# Designing a minibinder for a Treponema nucleotidyltransferase

The target is a nucleotidyltransferase from an unclassified Treponema.

Target sequence: MDQDVRWKQRFANYRKALENLEKASIQDSYNELERQGFIKDFELCHELAWKTLQDLLRERGYDDIAGPKPVMRQAFFDGLISDGELWGALHEARNLAAHTYDLERAILLEKEIKARFLAAFRQLRTRLEGLGEP

Starting binder sequence: MDREEALAGMKEFLSLFNKYVNPGNWEAFEEEVKKYGAFVDDDVGAVVVPVNGVNVMIQEKSPGDYKLAVRFSDGIKLSMDIDEFKELIKEFE

Computed backbone of the complex, before any changes:
């Protein structure tokens, strides 16, 4: 089973993106450029999270599941993620980030990533590491 | 799996269904189930509600036409309509 499977390759990229988000999260305050970089790190983690889950679900026989909402819905139903409301909020926050350059909203997103969403990404890392062990 | 906990969870979901979904108040249903930590996908009218160790997925296929799935704590999954869900509850009683 320890073949070069697609979800494990994407999960490796997810872990690196999450390490970058974690490193950036240590900083107490950000200038505008730093904040946008932090938000971009968050956006990448979101993308890699749901795409890793999509690859995993396809390995499990869910051949027609595509896109962040259907993937998160099925992953939550199957117990791959543990808090549906949190992942729903995370997805909505990602969508709002893509459509705003408003400083107030960027600061709120920065705070919410640190307060809530980072933990969700860490939980997923732990869950998938348990599945990927040779 | 604890059969009594699973029964209680399914009954709680049926209560939510009767209160919000059956009368056609899907938006109120979506709002109410947030306190359960539910995942809401309003693009396709689908919701996953964790209740007492059981995950219930419900999707409105068309007005009044619902598809349900239940995942128990041991990983067993069943798909059904609302009438079959009610019969499943009776079997657990």
């Amino acid at each position: 089973m320890d073949q070069d499977v697609r979800w494990k390759q994407r999960f490796a990229n997810y872990r690196k993106a999450l390490e970058n988000l974690e490193k950036a999260s240590i900083q107490d305050s950000y200038n505008e450029l730093e904040r946008q970089g932090f938000i971009k790190d968050f956006e990448l983690c979101h993308e890699l999270a749901w795409k890793t889950l999509q690859d995993l679900l396809r390995e499990r026989g869910y051949d027609d599941i595509a896109g962040p909402k259907p993937v998160m819905r099925q992953a939550f139903f199957d117990g791959l993620i543990s808090d549906g409301e949190l992942w729903g909020a995370l997805h909505e926050a990602r969508n709002l980030a893509a459509h705003t350059y408003d400083l107030e909203r960027a600061i709120l997103l920065e705070k919410e990533i640190k307060a809530r969403f980072l933990a969700a990404f860490r939980q997923l890392r732990t869950r998938l590491e348990g599945l990927g062990e040779p | 799996m604890d059969r009594e906990e699973a029964l209680a969870g399914m009954k709680e979901f049926l209560s939510l269904f009767n209160k919000y979904v059956n009368p056609g108040n899907w938006e109120a249903f979506e709002e109410e189930v947030k306190k359960y930590g539910a995942f809401v996908d309003d693009d396709v009218g689908a919701v996953v509600v964790p209740v007492n160790g059981v995950n219930v997925m419900i999707q409105e296929k068309s007005p009044g036409d619902y598809k349900l799935a239940v995942r128990f704590s041991d990983g067993i999954k069943l798909s059904m309509d609302i009438d079959e869900f009610k019969e499943l509850i009776k079997e657990f009683e």

All structures and binding outcomes here are computed predictions, not experimental measurements.

## Round 1: Phe39Leu/Lys77Arg

Phe39Leu/Lys77Arg is a predicted loss for binding relative to the starting binder, the first parent sequence. Binder Phe39, on strand 1, lies against target Met72, Arg73, Phe76, Gly84 and Gly88; the smaller leucine no longer reaches Gly88. On binder strand 5, arginine preserves Lys77's contacts with target Tyr62, Phe77 and Asp78. Poorer filling at position 39 may outweigh a new salt bridge from binder Asp41 to target Lys69.

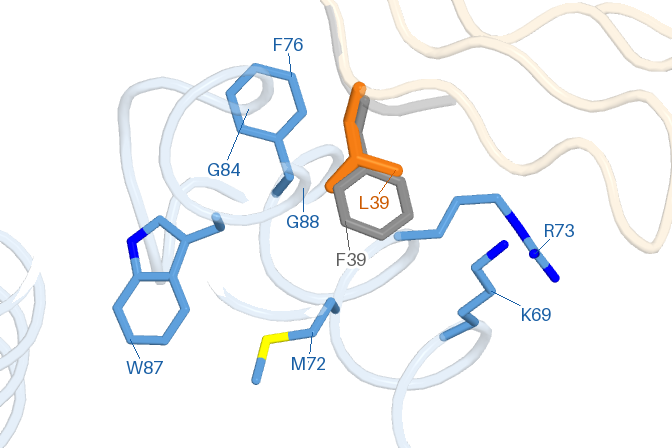
Phe39Leu near target Met72, Arg73, Phe76 and Gly88, with the old side chain gray, the new one orange and target residues blue. Each close-up shows one of several predicted models, with close polar atoms joined by dashes; a bond that most other predictions lack is treated as absent in the text.

## Round 2: Asp42Trp/Asn55Ser

The Asp42Trp/Asn55Ser variant's predicted affinity is far lower than the parent sequence's. No reliable complex emerges. Binder Asp42, in a loop, only grazes target Lys69, whereas Asn55, on strand 3, hydrogen-bonds to the backbone of target Phe76 and Phe77. Serine may be too short for those bonds, or tryptophan too bulky for the loop.

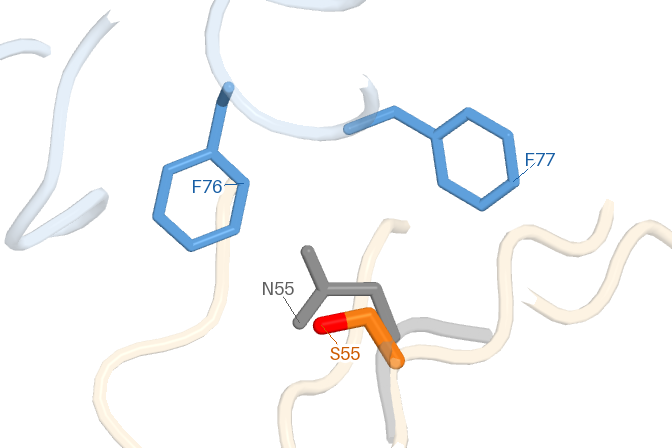
Asn55Ser beside target Phe76 and Phe77.

## Round 3: Lys34Ala/Phe39His

Computed against the parent sequence, Lys34Ala/Phe39His is strongly negative for binding. The binder's placement becomes uncertain. Its Lys34, on helix 2, had only brushed target Glu85, so the likelier cause is polar histidine replacing the well-embedded Phe39, though neither mutation is tested alone.

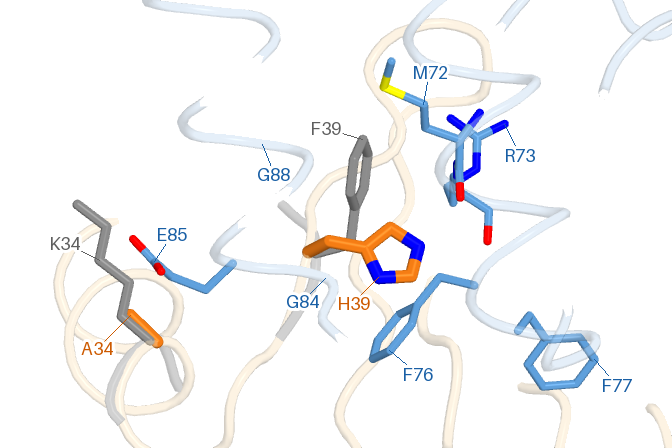
Phe39His and Lys34Ala, overlaid on the parent's pose, near target Met72, Phe76 and Glu85.

## Round 4: Phe39Arg

For Phe39Arg, predicted affinity falls sharply relative to the parent sequence. This mutation alone leaves no dependable binding mode. A positive charge probably suits neither the nonpolar side chains of target Met72 and Phe76 nor the like-charged target Arg73.

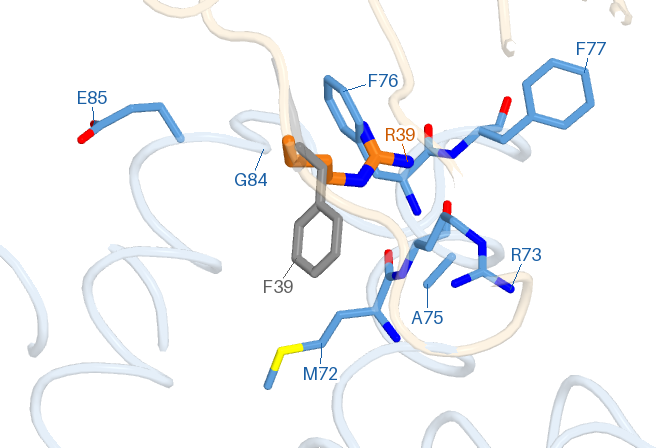
Phe39Arg, overlaid on the parent's pose, near target Met72, Arg73 and Phe76.

## Round 5: Asp41Glu/Arg71Ser

Asp41Glu/Arg71Ser is expected to leave the binder much less able to bind than the parent sequence. On strand 1, glutamate keeps Asp41's salt bridge to target Arg73 but loses the close packing there. On strand 4, serine gives up Arg71's contact with target Asp78, bonding to the backbone of target Phe77 instead. Binder Gly37 also loses its backbone hydrogen bond to target Glu85, suggesting a wider shift.

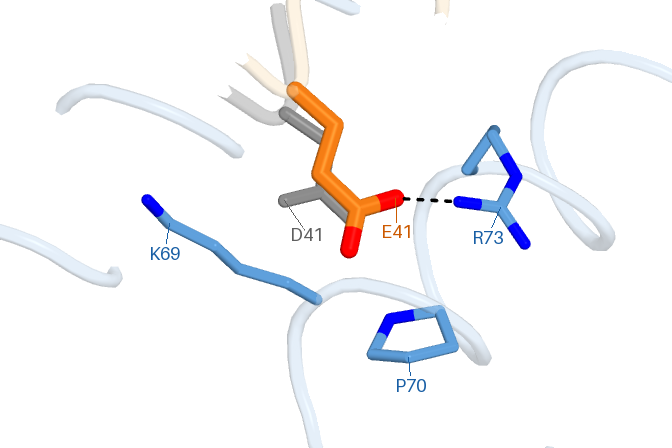
Asp41Glu near target Lys69, Pro70 and Arg73.

## Round 6: Phe39Trp

Modelled binding of Phe39Trp is far weaker than that of the parent sequence. The larger ring touches target Trp87 instead of Gly88, and binder Gly37 and Ala38 lose their backbone hydrogen bonds to target Glu85. Tryptophan seems to displace that loop, so size matters here as well as aromatic character.

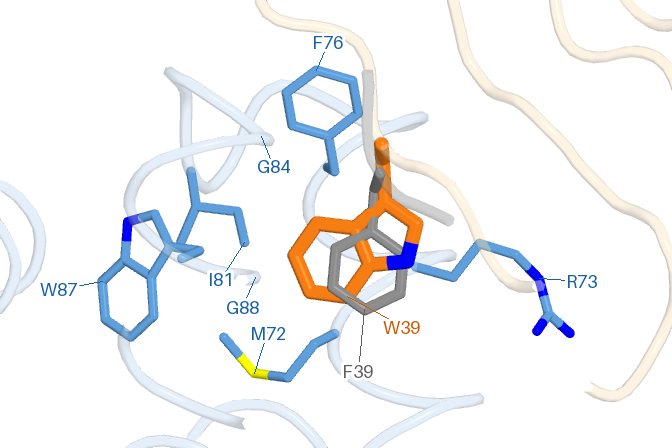
Phe39Trp among target Met72, Phe76, Trp87 and Gly88.

## Round 7: Phe39Lys/Asp41Thr/Ala69Leu

Phe39Lys/Asp41Thr/Ala69Leu is a large predicted loss against the parent sequence. The complex cannot be modelled reliably. Lysine brings charge to a largely nonpolar site, threonine cannot form Asp41's salt bridge to target Arg73, and leucine may crowd target Phe77, which binder Ala69 touches from strand 4.

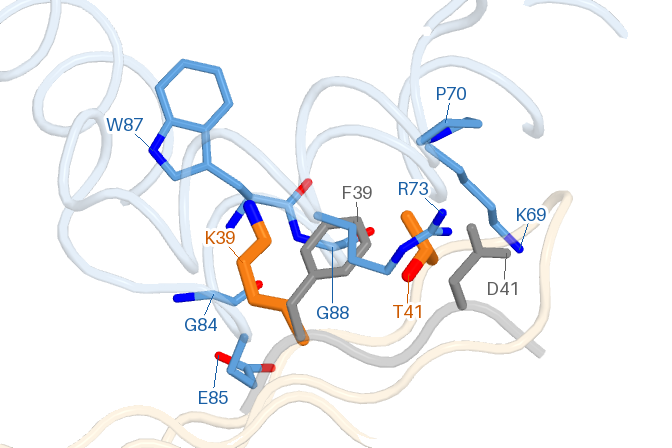
Phe39Lys and Asp41Thr, overlaid on the parent's pose, near target Lys69, Arg73 and Gly88.

## Round 8: Leu14Lys

The Leu14Lys variant's predicted affinity is higher than the parent sequence's. Neither residue at this position in binder helix 1 makes lasting contact with the target, so the contacts do not explain the gain. The variant becomes the parent sequence.

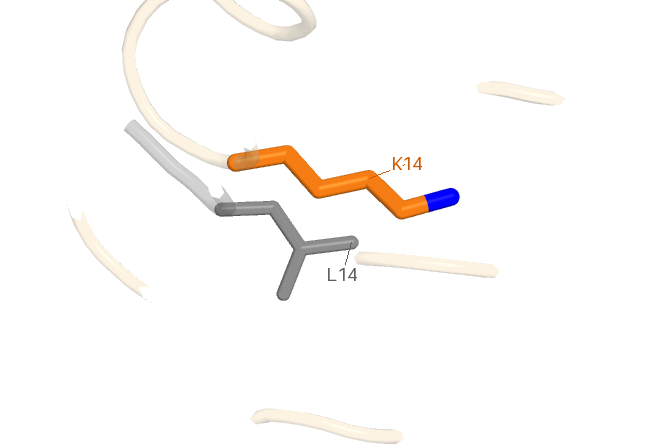
Leu14Lys, with no target residue close enough to draw.

## Round 9: Glu31Lys/Val44Asp

Computed against the parent sequence, Glu31Lys/Val44Asp is positive for binding. Binder Val44, in a loop, scarcely reached target Arg73; aspartate forms a salt bridge with it, and binder Ala46 now rests against that arginine too. Position 31, on helix 2, makes no steady target contact. The new charge pair plausibly explains the gain, although it is not isolated. Both mutations are carried forward.

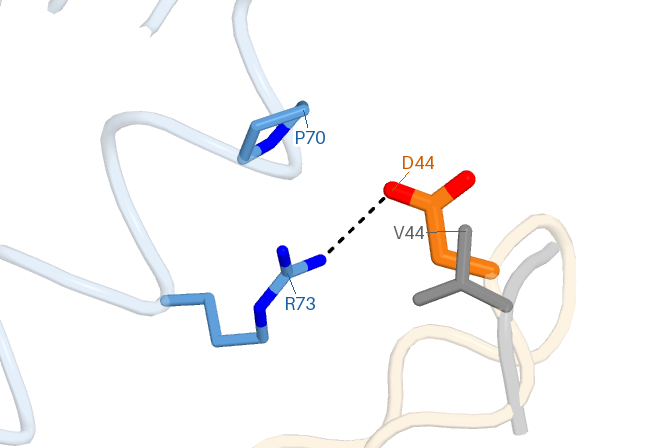
Val44Asp near target Pro70 and Arg73.

## Round 10: Phe39Leu/Asn55Asp/Gln59Asn

For Phe39Leu/Asn55Asp/Gln59Asn, predicted affinity drops steeply from that of the parent sequence. No trustworthy arrangement is found. Leucine may again underfill position 39, while aspartate, unlike Asn55, cannot donate side-chain hydrogen bonds to the target backbone. Binder Gln59, on strand 3, had no lasting target contact.

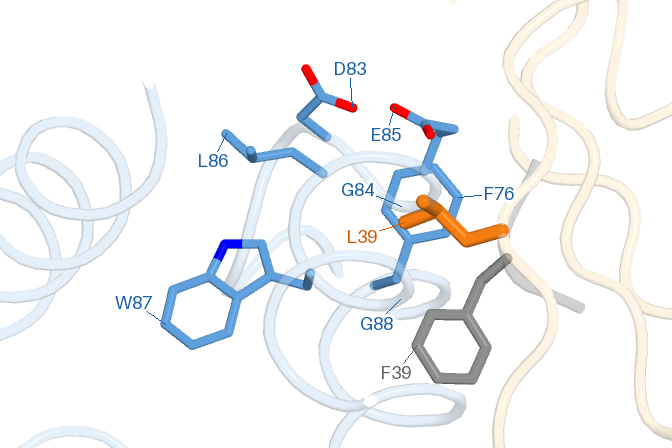
Phe39Leu, overlaid on the parent's pose, near target Phe76, Gly84 and Gly88.

## Round 11: Ala46Ser/Asn55Leu

Ala46Ser/Asn55Leu is expected to leave the binder far less able to bind than the parent sequence. On strand 2, serine exchanges Ala46's packing against target Arg73 for a hydrogen bond. Leucine touches target Phe76 and Phe77 but cannot bond to their backbone, and binder Arg71 loses its bond to the backbone of target Asp78. Nonpolar contact appears a poor substitute for these hydrogen bonds.

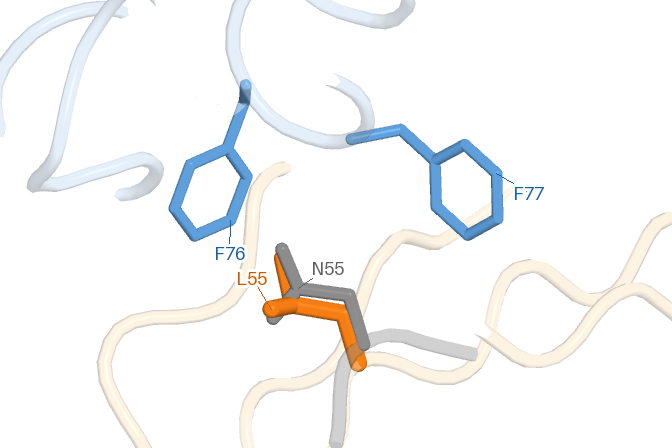
Asn55Leu beside target Phe76 and Phe77.

## Round 12: Val48Phe/Ala69Ile/Lys77Phe

Modelled binding of Val48Phe/Ala69Ile/Lys77Phe is much weaker than that of the parent sequence. The binding geometry is unresolved. All three original binder residues touch target Phe77, Val48 doing so from strand 2, and enlarging them together may overcrowd its ring. Replacing Lys77 also removes the group that bonds to target Tyr62 and Asp78.

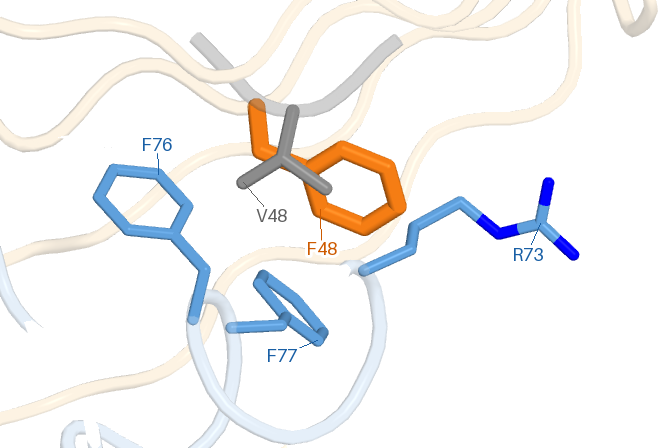
Val48Phe near target Arg73, Phe76 and Phe77.

## Round 13: Asp44Val/Val51Leu/Gln59Glu

Asp44Val/Val51Leu/Gln59Glu is a major predicted loss against the parent sequence. Restoring valine at binder position 44 removes its salt bridge to target Arg73. Positions 51 and 59, on strands 2 and 3, make no steady target contact before or after. The result supports a role for Asp44, though the other mutations could contribute indirectly.

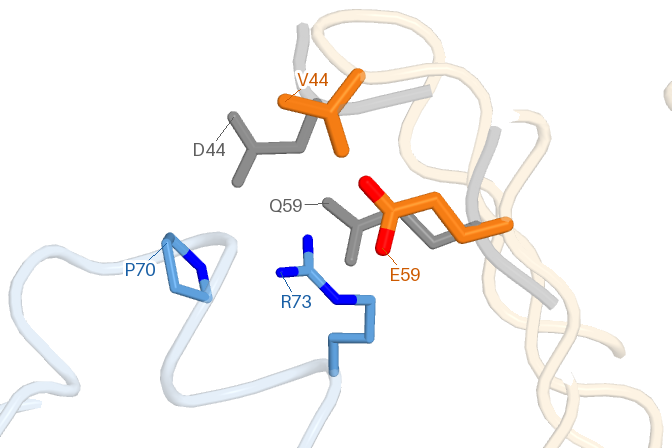
Asp44Val and Gln59Glu, shown with target Pro70 and Arg73.

## Round 14: Asp41Gly

The Asp41Gly variant's predicted affinity is far below the parent sequence's. Glycine loses the salt bridge to target Arg73 and hardly meets target Lys69. Binder Asp43 also loses its salt bridge to Lys69, and binder Phe39 its contact with target Gly88. Asp41 thus seems both to supply charge and to hold its neighbors in position.

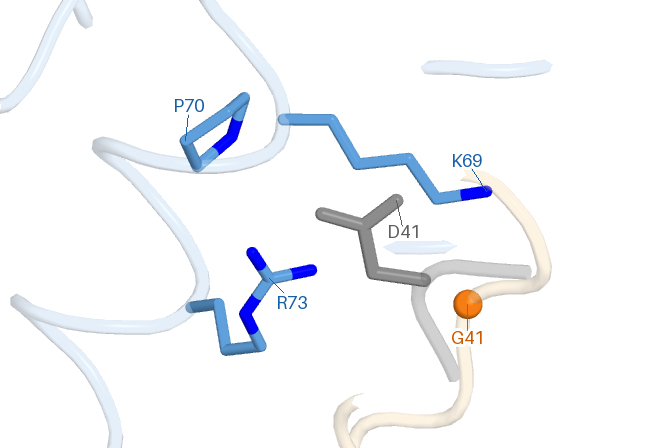
Asp41Gly near target Lys69, Pro70 and Arg73.

## Round 15: Asp41Asn/Pro50Ile/Ala69Ser

Computed against the parent sequence, Asp41Asn/Pro50Ile/Ala69Ser is strongly negative for binding. Neutral asparagine still touches target Lys69 but forfeits the salt bridge to target Arg73, a plausible cost. Isoleucine, on strand 2, keeps contact with target Phe76, and serine with target Phe77. However, binder Phe39, Asn55 and Lys77 all lose interactions, suggesting a looser fit.

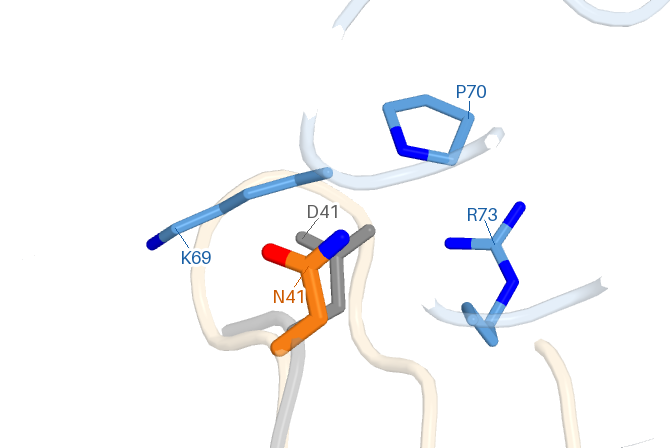
Asp41Asn near target Lys69, Pro70 and Arg73.

## Round 16: Ala69Phe/Val70Arg/Lys77Phe

For Ala69Phe/Val70Arg/Lys77Phe, predicted affinity falls far below that of the parent sequence. No convincing complex forms in the model. The added rings may crowd target Phe77, and Lys77's polar bonds become impossible. Binder Val70 only skims target Phe77, so arginine there might instead disturb the binder's own strand 4.

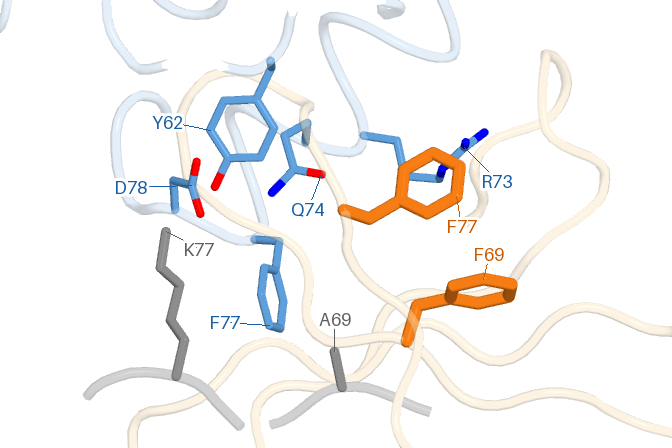
Lys77Phe and Ala69Phe, overlaid on the parent's pose, near target Tyr62, Phe77 and Asp78.

## Round 17: Asp42Glu/Arg71Gln

Asp42Glu/Arg71Gln is expected to leave the binder much less able to bind than the parent sequence. Binder Asp42 by now forms a salt bridge with target Lys69, which glutamate retains. Glutamine, like serine in round 5, shifts position 71's hydrogen bond from the backbone of target Asp78 to that of Phe77. Binder Phe39 and Lys77 also lose packing, so arginine's reach may help seat the binder.

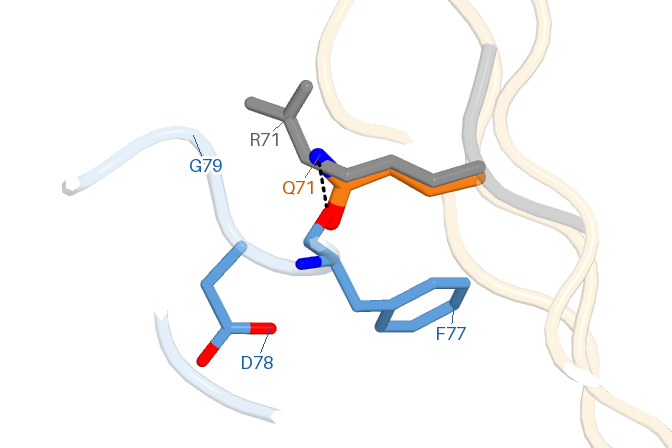
Arg71Gln near target Phe77, Asp78 and Gly79.

## Round 18: Ala8Glu/Tyr36Arg/Asp65Asn

Modelled binding of Ala8Glu/Tyr36Arg/Asp65Asn is stronger than that of the parent sequence. These binder positions, on helix 1, helix 2 and strand 4, make no steady target contact before or after. Binder Lys34 now lies against target Glu85, but any link to the gain is indirect, and no single mutation can be credited. All three join the parent sequence.

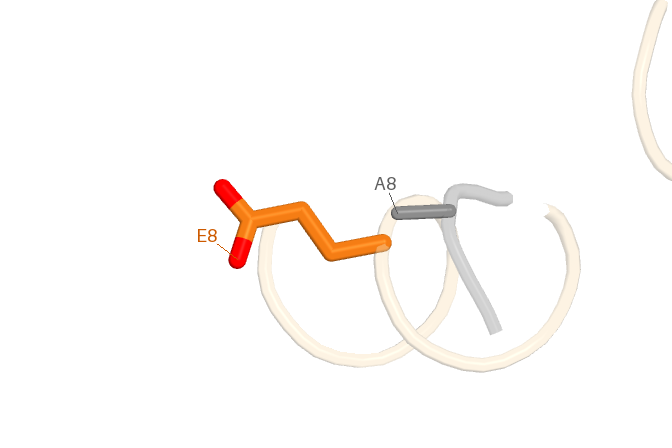
Ala8Glu, with no target residue close enough to draw.

## Round 19: Asn55Gly/Met57Phe/Lys77Gln

Asn55Gly/Met57Phe/Lys77Gln is a large predicted loss against the parent sequence. Glycine gives up Asn55's hydrogen bonds to the target backbone, while phenylalanine, on strand 3, keeps Met57's contact with target Phe77. Glutamine trades Lys77's salt bridge with target Asp78 for a hydrogen bond and loses the bond to target Tyr62. Binder Lys34 also leaves target Glu85. A salt bridge regained between binder Asp42 and target Lys69 apparently cannot compensate.

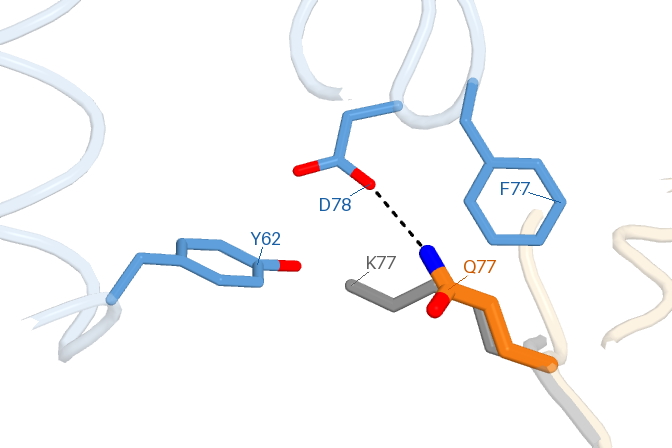
Lys77Gln near target Tyr62, Phe77 and Asp78.

## What the target wants from a binder

The best design is that of round 18, carrying Ala8Glu/Leu14Lys/Glu31Lys/Tyr36Arg/Val44Asp/Asp65Asn. It is predicted to bind far better than the starting binder, with a confidently modelled interface.

Final binder sequence: MDREEALEGMKEFKSLFNKYVNPGNWEAFEKEVKKRGAFVDDDDGAVVVPVNGVNVMIQEKSPGNYKLAVRFSDGIKLSMDIDEFKELIKEFE

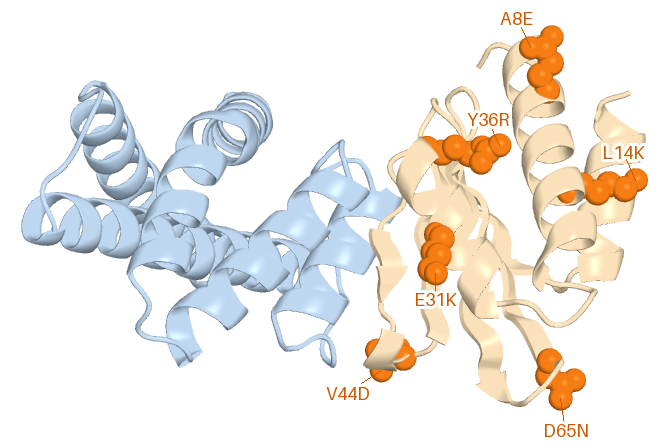
The final complex, with the target pale blue, the binder pale orange and side chains that differ from the start as orange spheres.

The predictions favor phenylalanine at binder position 39, against target Met72, Arg73 and Phe76, with the adjacent Gly37 and Ala38 positioned for backbone hydrogen bonds to target Gly84 and Glu85. They also favor aspartates at binder positions 41, 43 and 44, facing target Lys69 and Arg73.

Around target Phe76 and Phe77, the preferred binder surface is nonpolar and modest in bulk: Val48, Pro50, Met57 and Ala69. It is bordered by binder Asn55 and Arg71, which bond to the target backbone, and binder Lys77, which engages target Tyr62 and Asp78. Evidence for these positions comes only from combined mutations.

The predictions argue against charge or extra bulk at binder position 39, removing the acidic groups near target Arg73, crowding target Phe77 and sacrificing the bordering hydrogen bonds. Every predicted gain preserves this core and introduces charged or polar residues at its edge or away from the interface.